Target, a polymerase nucleotidyl transferase domain-containing protein from Bacteroidota: MMKLIEDKLNDIIVLCKVHQVKSIALFGSTAKDTMHENSDIDFLVQFSDKIEVLDYADNYFSLLEKLEKLMGKKIDLVSRKSLKNPVLIEEIDRSKVDLYAA

Starting binder, a 124-residue nanobody: QVQLVESGGGLVQPGGSLRLSCVASGFSFSTYPDYYMGWFRQAPGKEREGLSLISLGGDGTTSYSDSVKGRFTISRDNAKNTVYLQMNSLKPEDTAVYYCVAFDIANIPEGHYWGQGTQVTVSS

The site combines a largely hydrophobic helical face (target V53, L54, Y56, A57, Y60 and F61) with a more polar stretch from target L77 to K84. At the start, binder Y36 in CDR1 and L53 in CDR2 cover the target V53 end, while CDR3 and framework residues F40 and W114 gather around target F61. Numbering is sequential along each chain and follows no antibody scheme, and residues belong to the binder unless marked as the target's. Nothing here has been assayed: all structures and effects on binding are model predictions.

The first step combines L53Y with A106Y and H112W in CDR3, and the variant is predicted to bind far worse than the starting design. Originally, L53 rests on target V53 and L54, A106 grazes target S82 and K84, and H112 lies against target F61. With three larger aromatics the nanobody cannot be placed reliably, so crowding is only a guess.

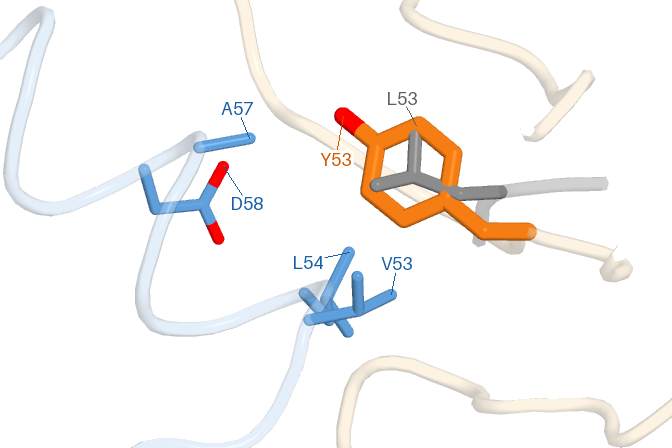
L53Y near target V53, L54, A57 and D58, with the old side chain gray, the new one orange and target residues blue. The close-ups each come from a single predicted structure, whose polar contacts are dashed; the text counts only contacts that most of the models share.

Next is P109T in CDR3, which the model places above the starting design. Proline touches target Y60 and V78 but cannot donate a hydrogen bond. Threonine keeps the target V78 contact, bonds to the backbone of target S79, and bonds to target S82 through both side chain and backbone. I108 also gains a backbone bond to target S82 and contact with target A57, while F103 reaches target V53. The new hydroxyl and backbone NH probably suit this polar edge, and the variant becomes the incumbent, the design that further replacements build on.

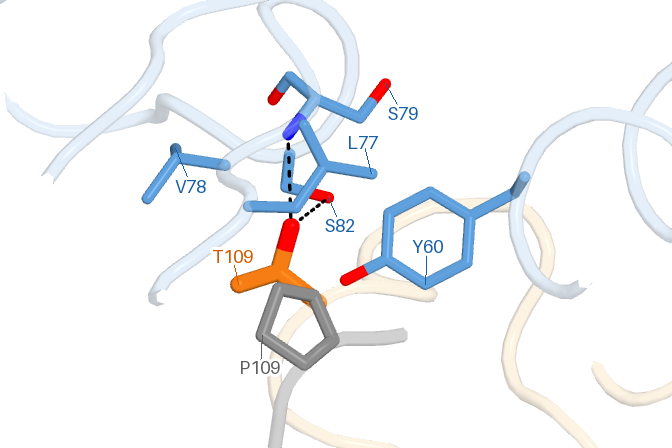
P109T beside target Y60, V78, S79 and S82.

Taken alone, F103Y in CDR3 may well bind far less tightly than the incumbent, by prediction. The ring stays on target A57 but trades its packing on target V53 for a hydrogen bond to that residue's backbone. Burying a hydroxyl here may cost more than the bond repays.

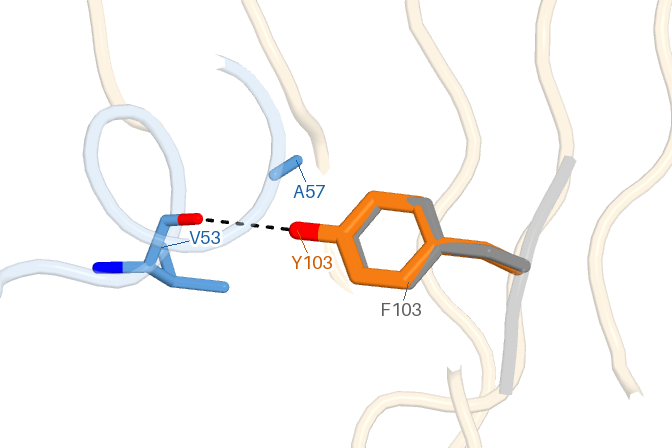
F103Y beside target V53 and A57.

Per the model, the combination of Y36D, L53D, A106V and H112L probably impairs recognition severely. No dependable bound arrangement emerges. Y36 and L53 normally cover target V53, and carboxylates would be poor partners for that nonpolar surface, although the other two replacements may share the blame.

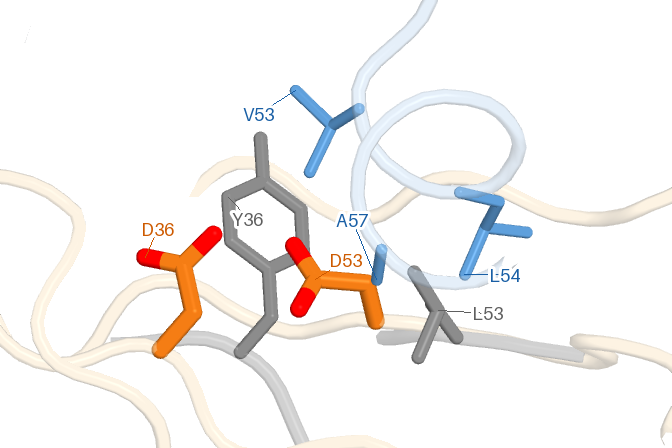
L53D and Y36D near target V53, L54 and A57.

With L53I, F103Y, N107W and I108V, predicted binding is far worse. I53 keeps leucine's contacts, but W107 in CDR3 loses asparagine's hydrogen bond to target S82. The shorter V108 holds target Y60 and F61 while releasing target Y56 and A57, and the backbone bonds from positions 108 and 109 to target S82 disappear. Since F103Y is costly by itself, the price of these other losses is uncertain.

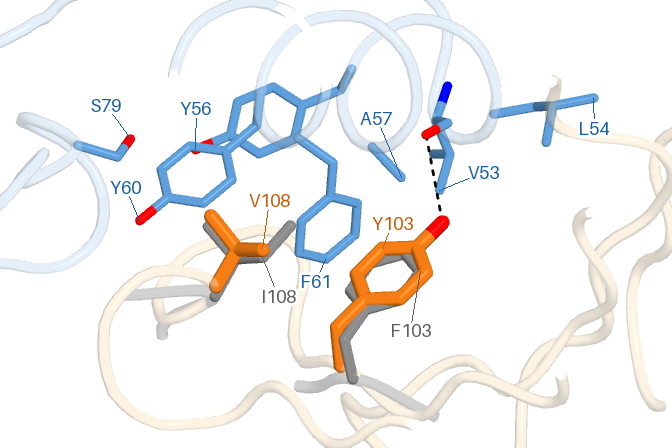
I108V and F103Y among target V53, Y56, A57, Y60 and F61.

Computed scoring puts Y36A, L53I, F103W and I108L together far below the incumbent. Neither A36 nor W103 holds target V53, and I105 leaves target Y56. L108 still meets the three target aromatics but misses target A57, and both backbone bonds to target S82 go, suggesting that side-chain shape matters here. A new salt bridge from R48 to target E65 does not rescue the set.

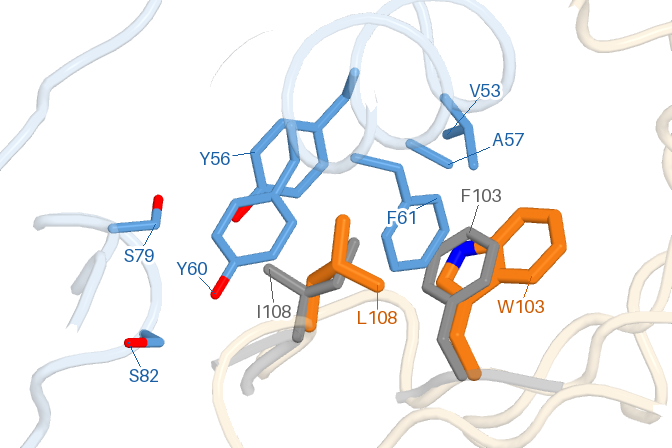
I108L and F103W among target V53, Y56, A57, Y60 and F61.

On its own, Y36W may well bind about as tightly as the incumbent in the model. Either ring leans on target V53, so the larger one seems to be tolerated without finding a new partner. The incumbent keeps tyrosine.

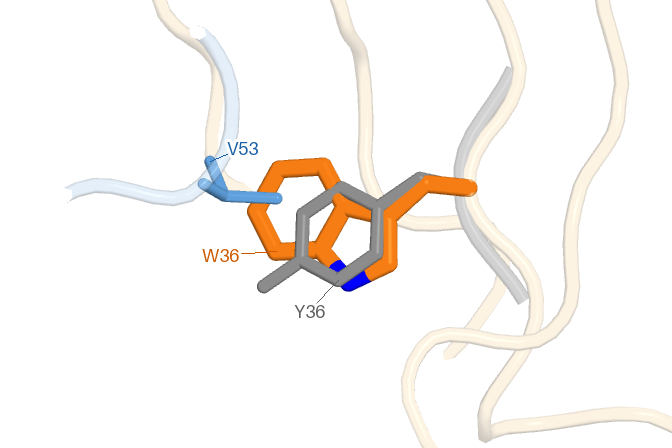
Y36W next to target V53.

The step with L53N, A106L and T109A probably impairs modelled recognition greatly. N53 still touches target V53 and L54, though it brings a polar amide to nonpolar neighbors. L106 lacks alanine's backbone bond to target K84. A109 merely brushes target Y60 and L77, and all of threonine's hydrogen bonds vanish, along with the bond from I108 to target S82. Losing this polar anchor is a plausible contributor.

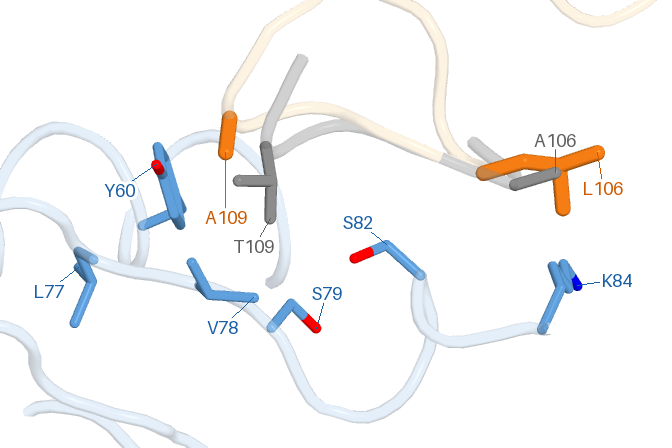
T109A and A106L near target Y60, V78, S79, S82 and K84.

For L53K, F103R and I108E, the interface is predicted to be far weaker. Three hydrophobic side chains that cover the target's helical face become charged, and the model finds no convincing placement. The likely obstacle is the cost of stripping water from charges to lay them against nonpolar residues.

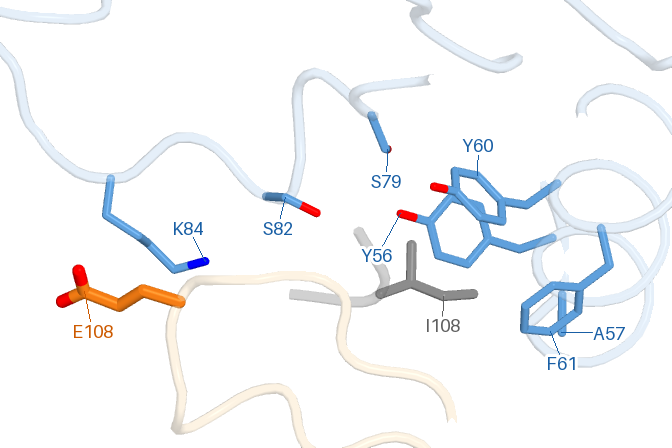
I108E, with the variant laid onto the earlier design's pose, near target Y56, A57, Y60 and F61.

Scoring of L53F, I105A, N107E and I108T places predicted binding below the incumbent's. F53 shifts from target V53 to target A57 while keeping target L54. A105 scarcely reaches target Y56, and E107 loses the bond to target S82. T108 gains a hydrogen bond to target Y56 and T109 a backbone bond to target Y60, but neither bonds to target S79 or S82 any longer. The exchange appears unfavorable, even with extra packing from F103.

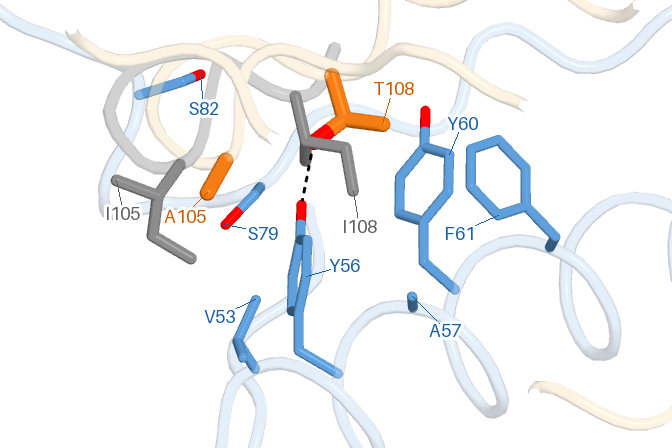
I108T and I105A among target V53, Y56, Y60 and F61.

A variant carrying F29I, A106R and T109P may well bind less tightly than the incumbent, as computed. Position 29 in CDR1 makes no lasting contact either way. R106 puts a positive charge beside target K84, and restoring proline undoes the hydrogen bonds and neighboring contacts that came with threonine. The reversal agrees with the earlier single replacement, and charge repulsion may add to it.

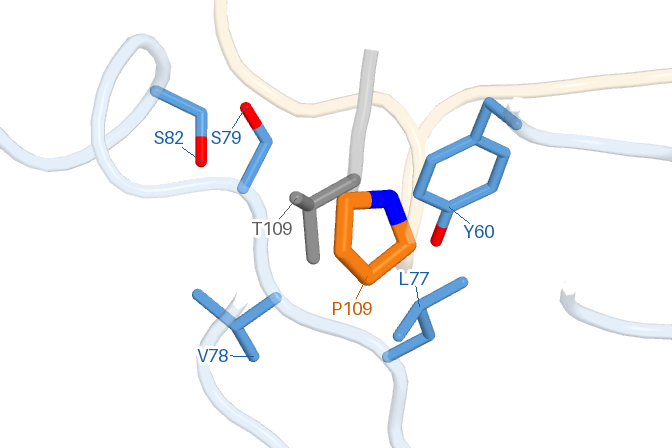
T109P beside target V78, S79 and S82.

Per the model, Y36W, G57A, A106E and N107D together probably enhance recognition, and all four enter the incumbent. E106 keeps the backbone bond to target K84 and adds a salt bridge to it. D107 preserves the hydrogen bond to target S82, W36 stays on target V53, and binder A57 in CDR2 has no steady partner. Charge pairing is the most plausible gain, given that Y36W alone is neutral, but no variant isolates it.

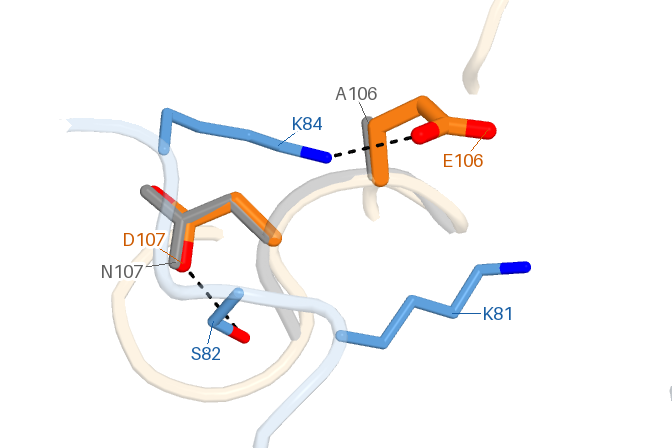
A106E and N107D near target K81, S82 and K84.

The S28N variant is expected to bind essentially no differently. This CDR1 position has no persistent target contact with either side chain, which probably explains the indifference. Serine stays.

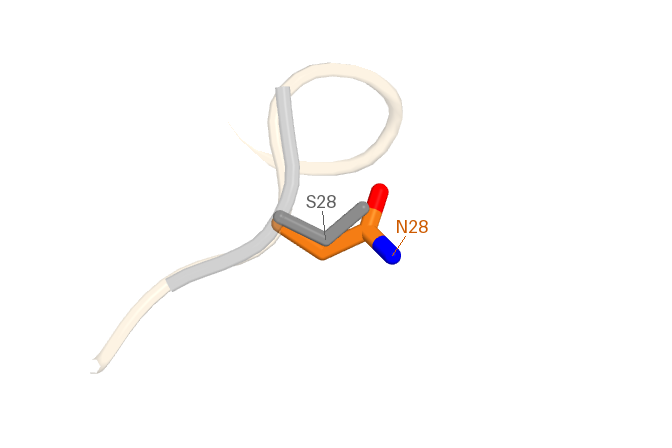
S28N, with no target residue close enough to be drawn.

Scoring of F29M, G58S and V101I places the modelled complex above the incumbent, and all three are carried forward. Positions 29 and 58 make no steady contact before or after. I101 in CDR3 meets target F61 as valine does, while F40 loses its contact with that ring. The extra carbon may fill space better, but the contacts do not explain the gain.

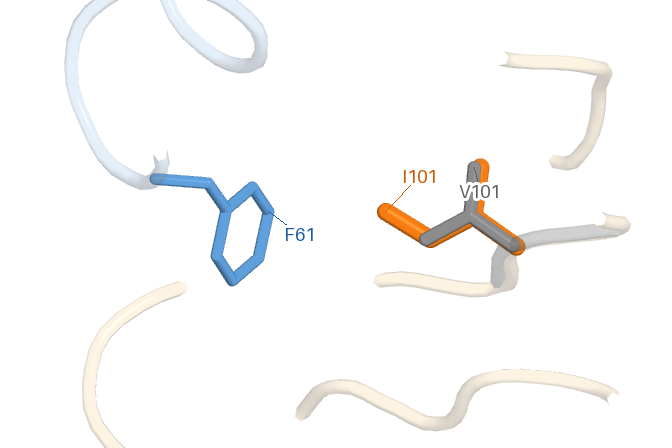
V101I next to target F61.

Taken together, W36Y, D107N, T109A and H112Y may well loosen predicted binding. The two tyrosines keep their predecessors' partners, target V53 and F61. A109 still touches target V78, but positions 107 to 109 lose all their hydrogen bonds to target S79 and S82, and I108 leaves target A57. Removal of the threonine hydroxyl is again a likely cause.

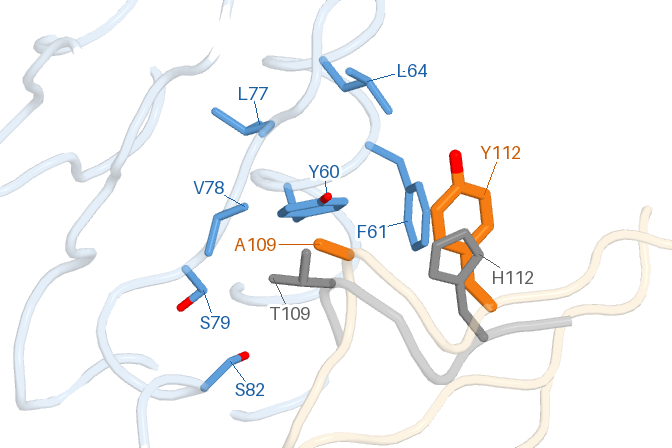
T109A and H112Y among target Y60, F61, V78, S79 and S82.

According to the model, W36D, D107K and I108L probably damage recognition badly. D36 hardly reaches target V53, and K107 gives up the bond to target S82. As before, leucine at 108 comes with the loss of target A57 and both backbone bonds to target S82. Both ends of the interface seem to suffer.

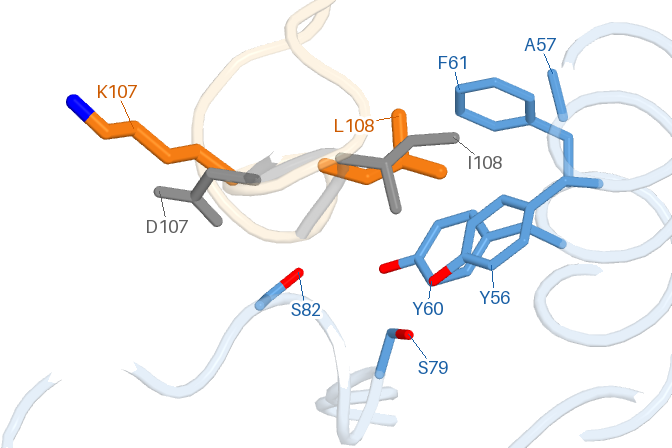
I108L and D107K near target Y56, A57, Y60, F61 and S82.

With W36Y, L53F and D107T, computed binding is far worse. Y36 retains target V53, but F53 again moves off it toward target A57, which I108 no longer touches. T107 loses the hydrogen bond to target S82. New backbone bonds from I105 to target Y56 and from E106 to target S82 apparently fail to compensate.

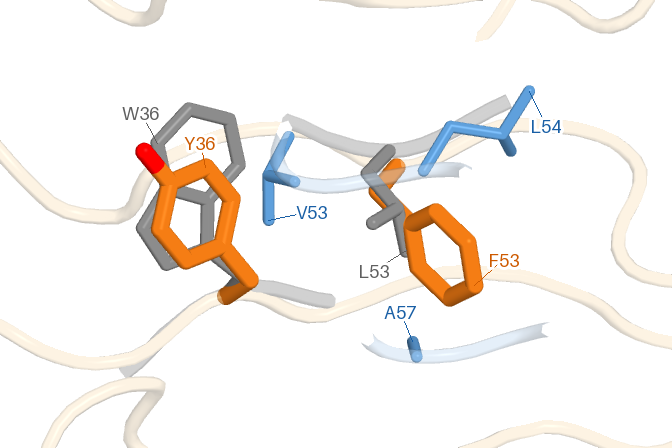
L53F and W36Y beside target V53, L54 and A57.

The best design overall carries F29M, Y36W, G57A, G58S, V101I, A106E, N107D and P109T. It is predicted to bind far better than the starting nanobody, with a confidently modelled interface.

Final sequence: QVQLVESGGGLVQPGGSLRLSCVASGFSMSTYPDYWMGWFRQAPGKEREGLSLISLASDGTTSYSDSVKGRFTISRDNAKNTVYLQMNSLKPEDTAVYYCIAFDIEDITEGHYWGQGTQVTVSS

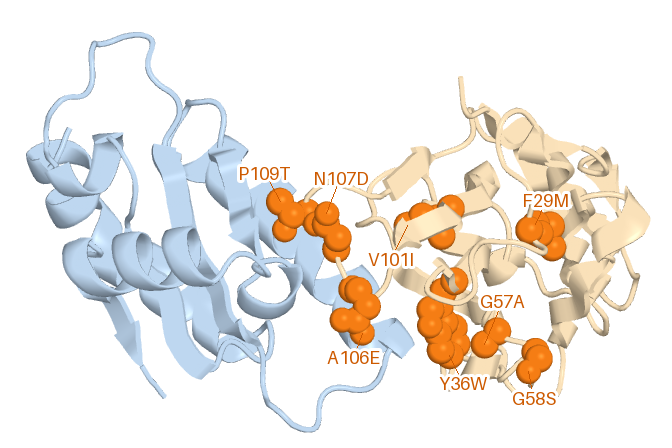
The whole final complex, with the target pale blue, the binder pale orange and side chains that differ from the start as orange spheres.

The predictions favor a close hydrophobic fit over the target's helical face. That means tyrosine or tryptophan at 36 and leucine at 53 around target V53, phenylalanine at 103 on target A57, and I105 on target Y56. Isoleucine at 108 spans target Y56, A57, Y60 and F61, with I101, H112 and W114 also meeting that last ring. Along the polar edge, they favor threonine at 109 for target S79 and S82, the one gain isolated by a single replacement. Aspartate or asparagine at 107 suits target S82, and glutamate at 106 probably suits target K84.

The predictions argue against tyrosine at 103 and, on the evidence of combined replacements, against charges facing the helix, a small residue at 36, reshaping L53 or I108, and positive charge at 106 or 107. New contacts elsewhere are not expected to be worth giving up the hydrogen bonds to target S79 and S82.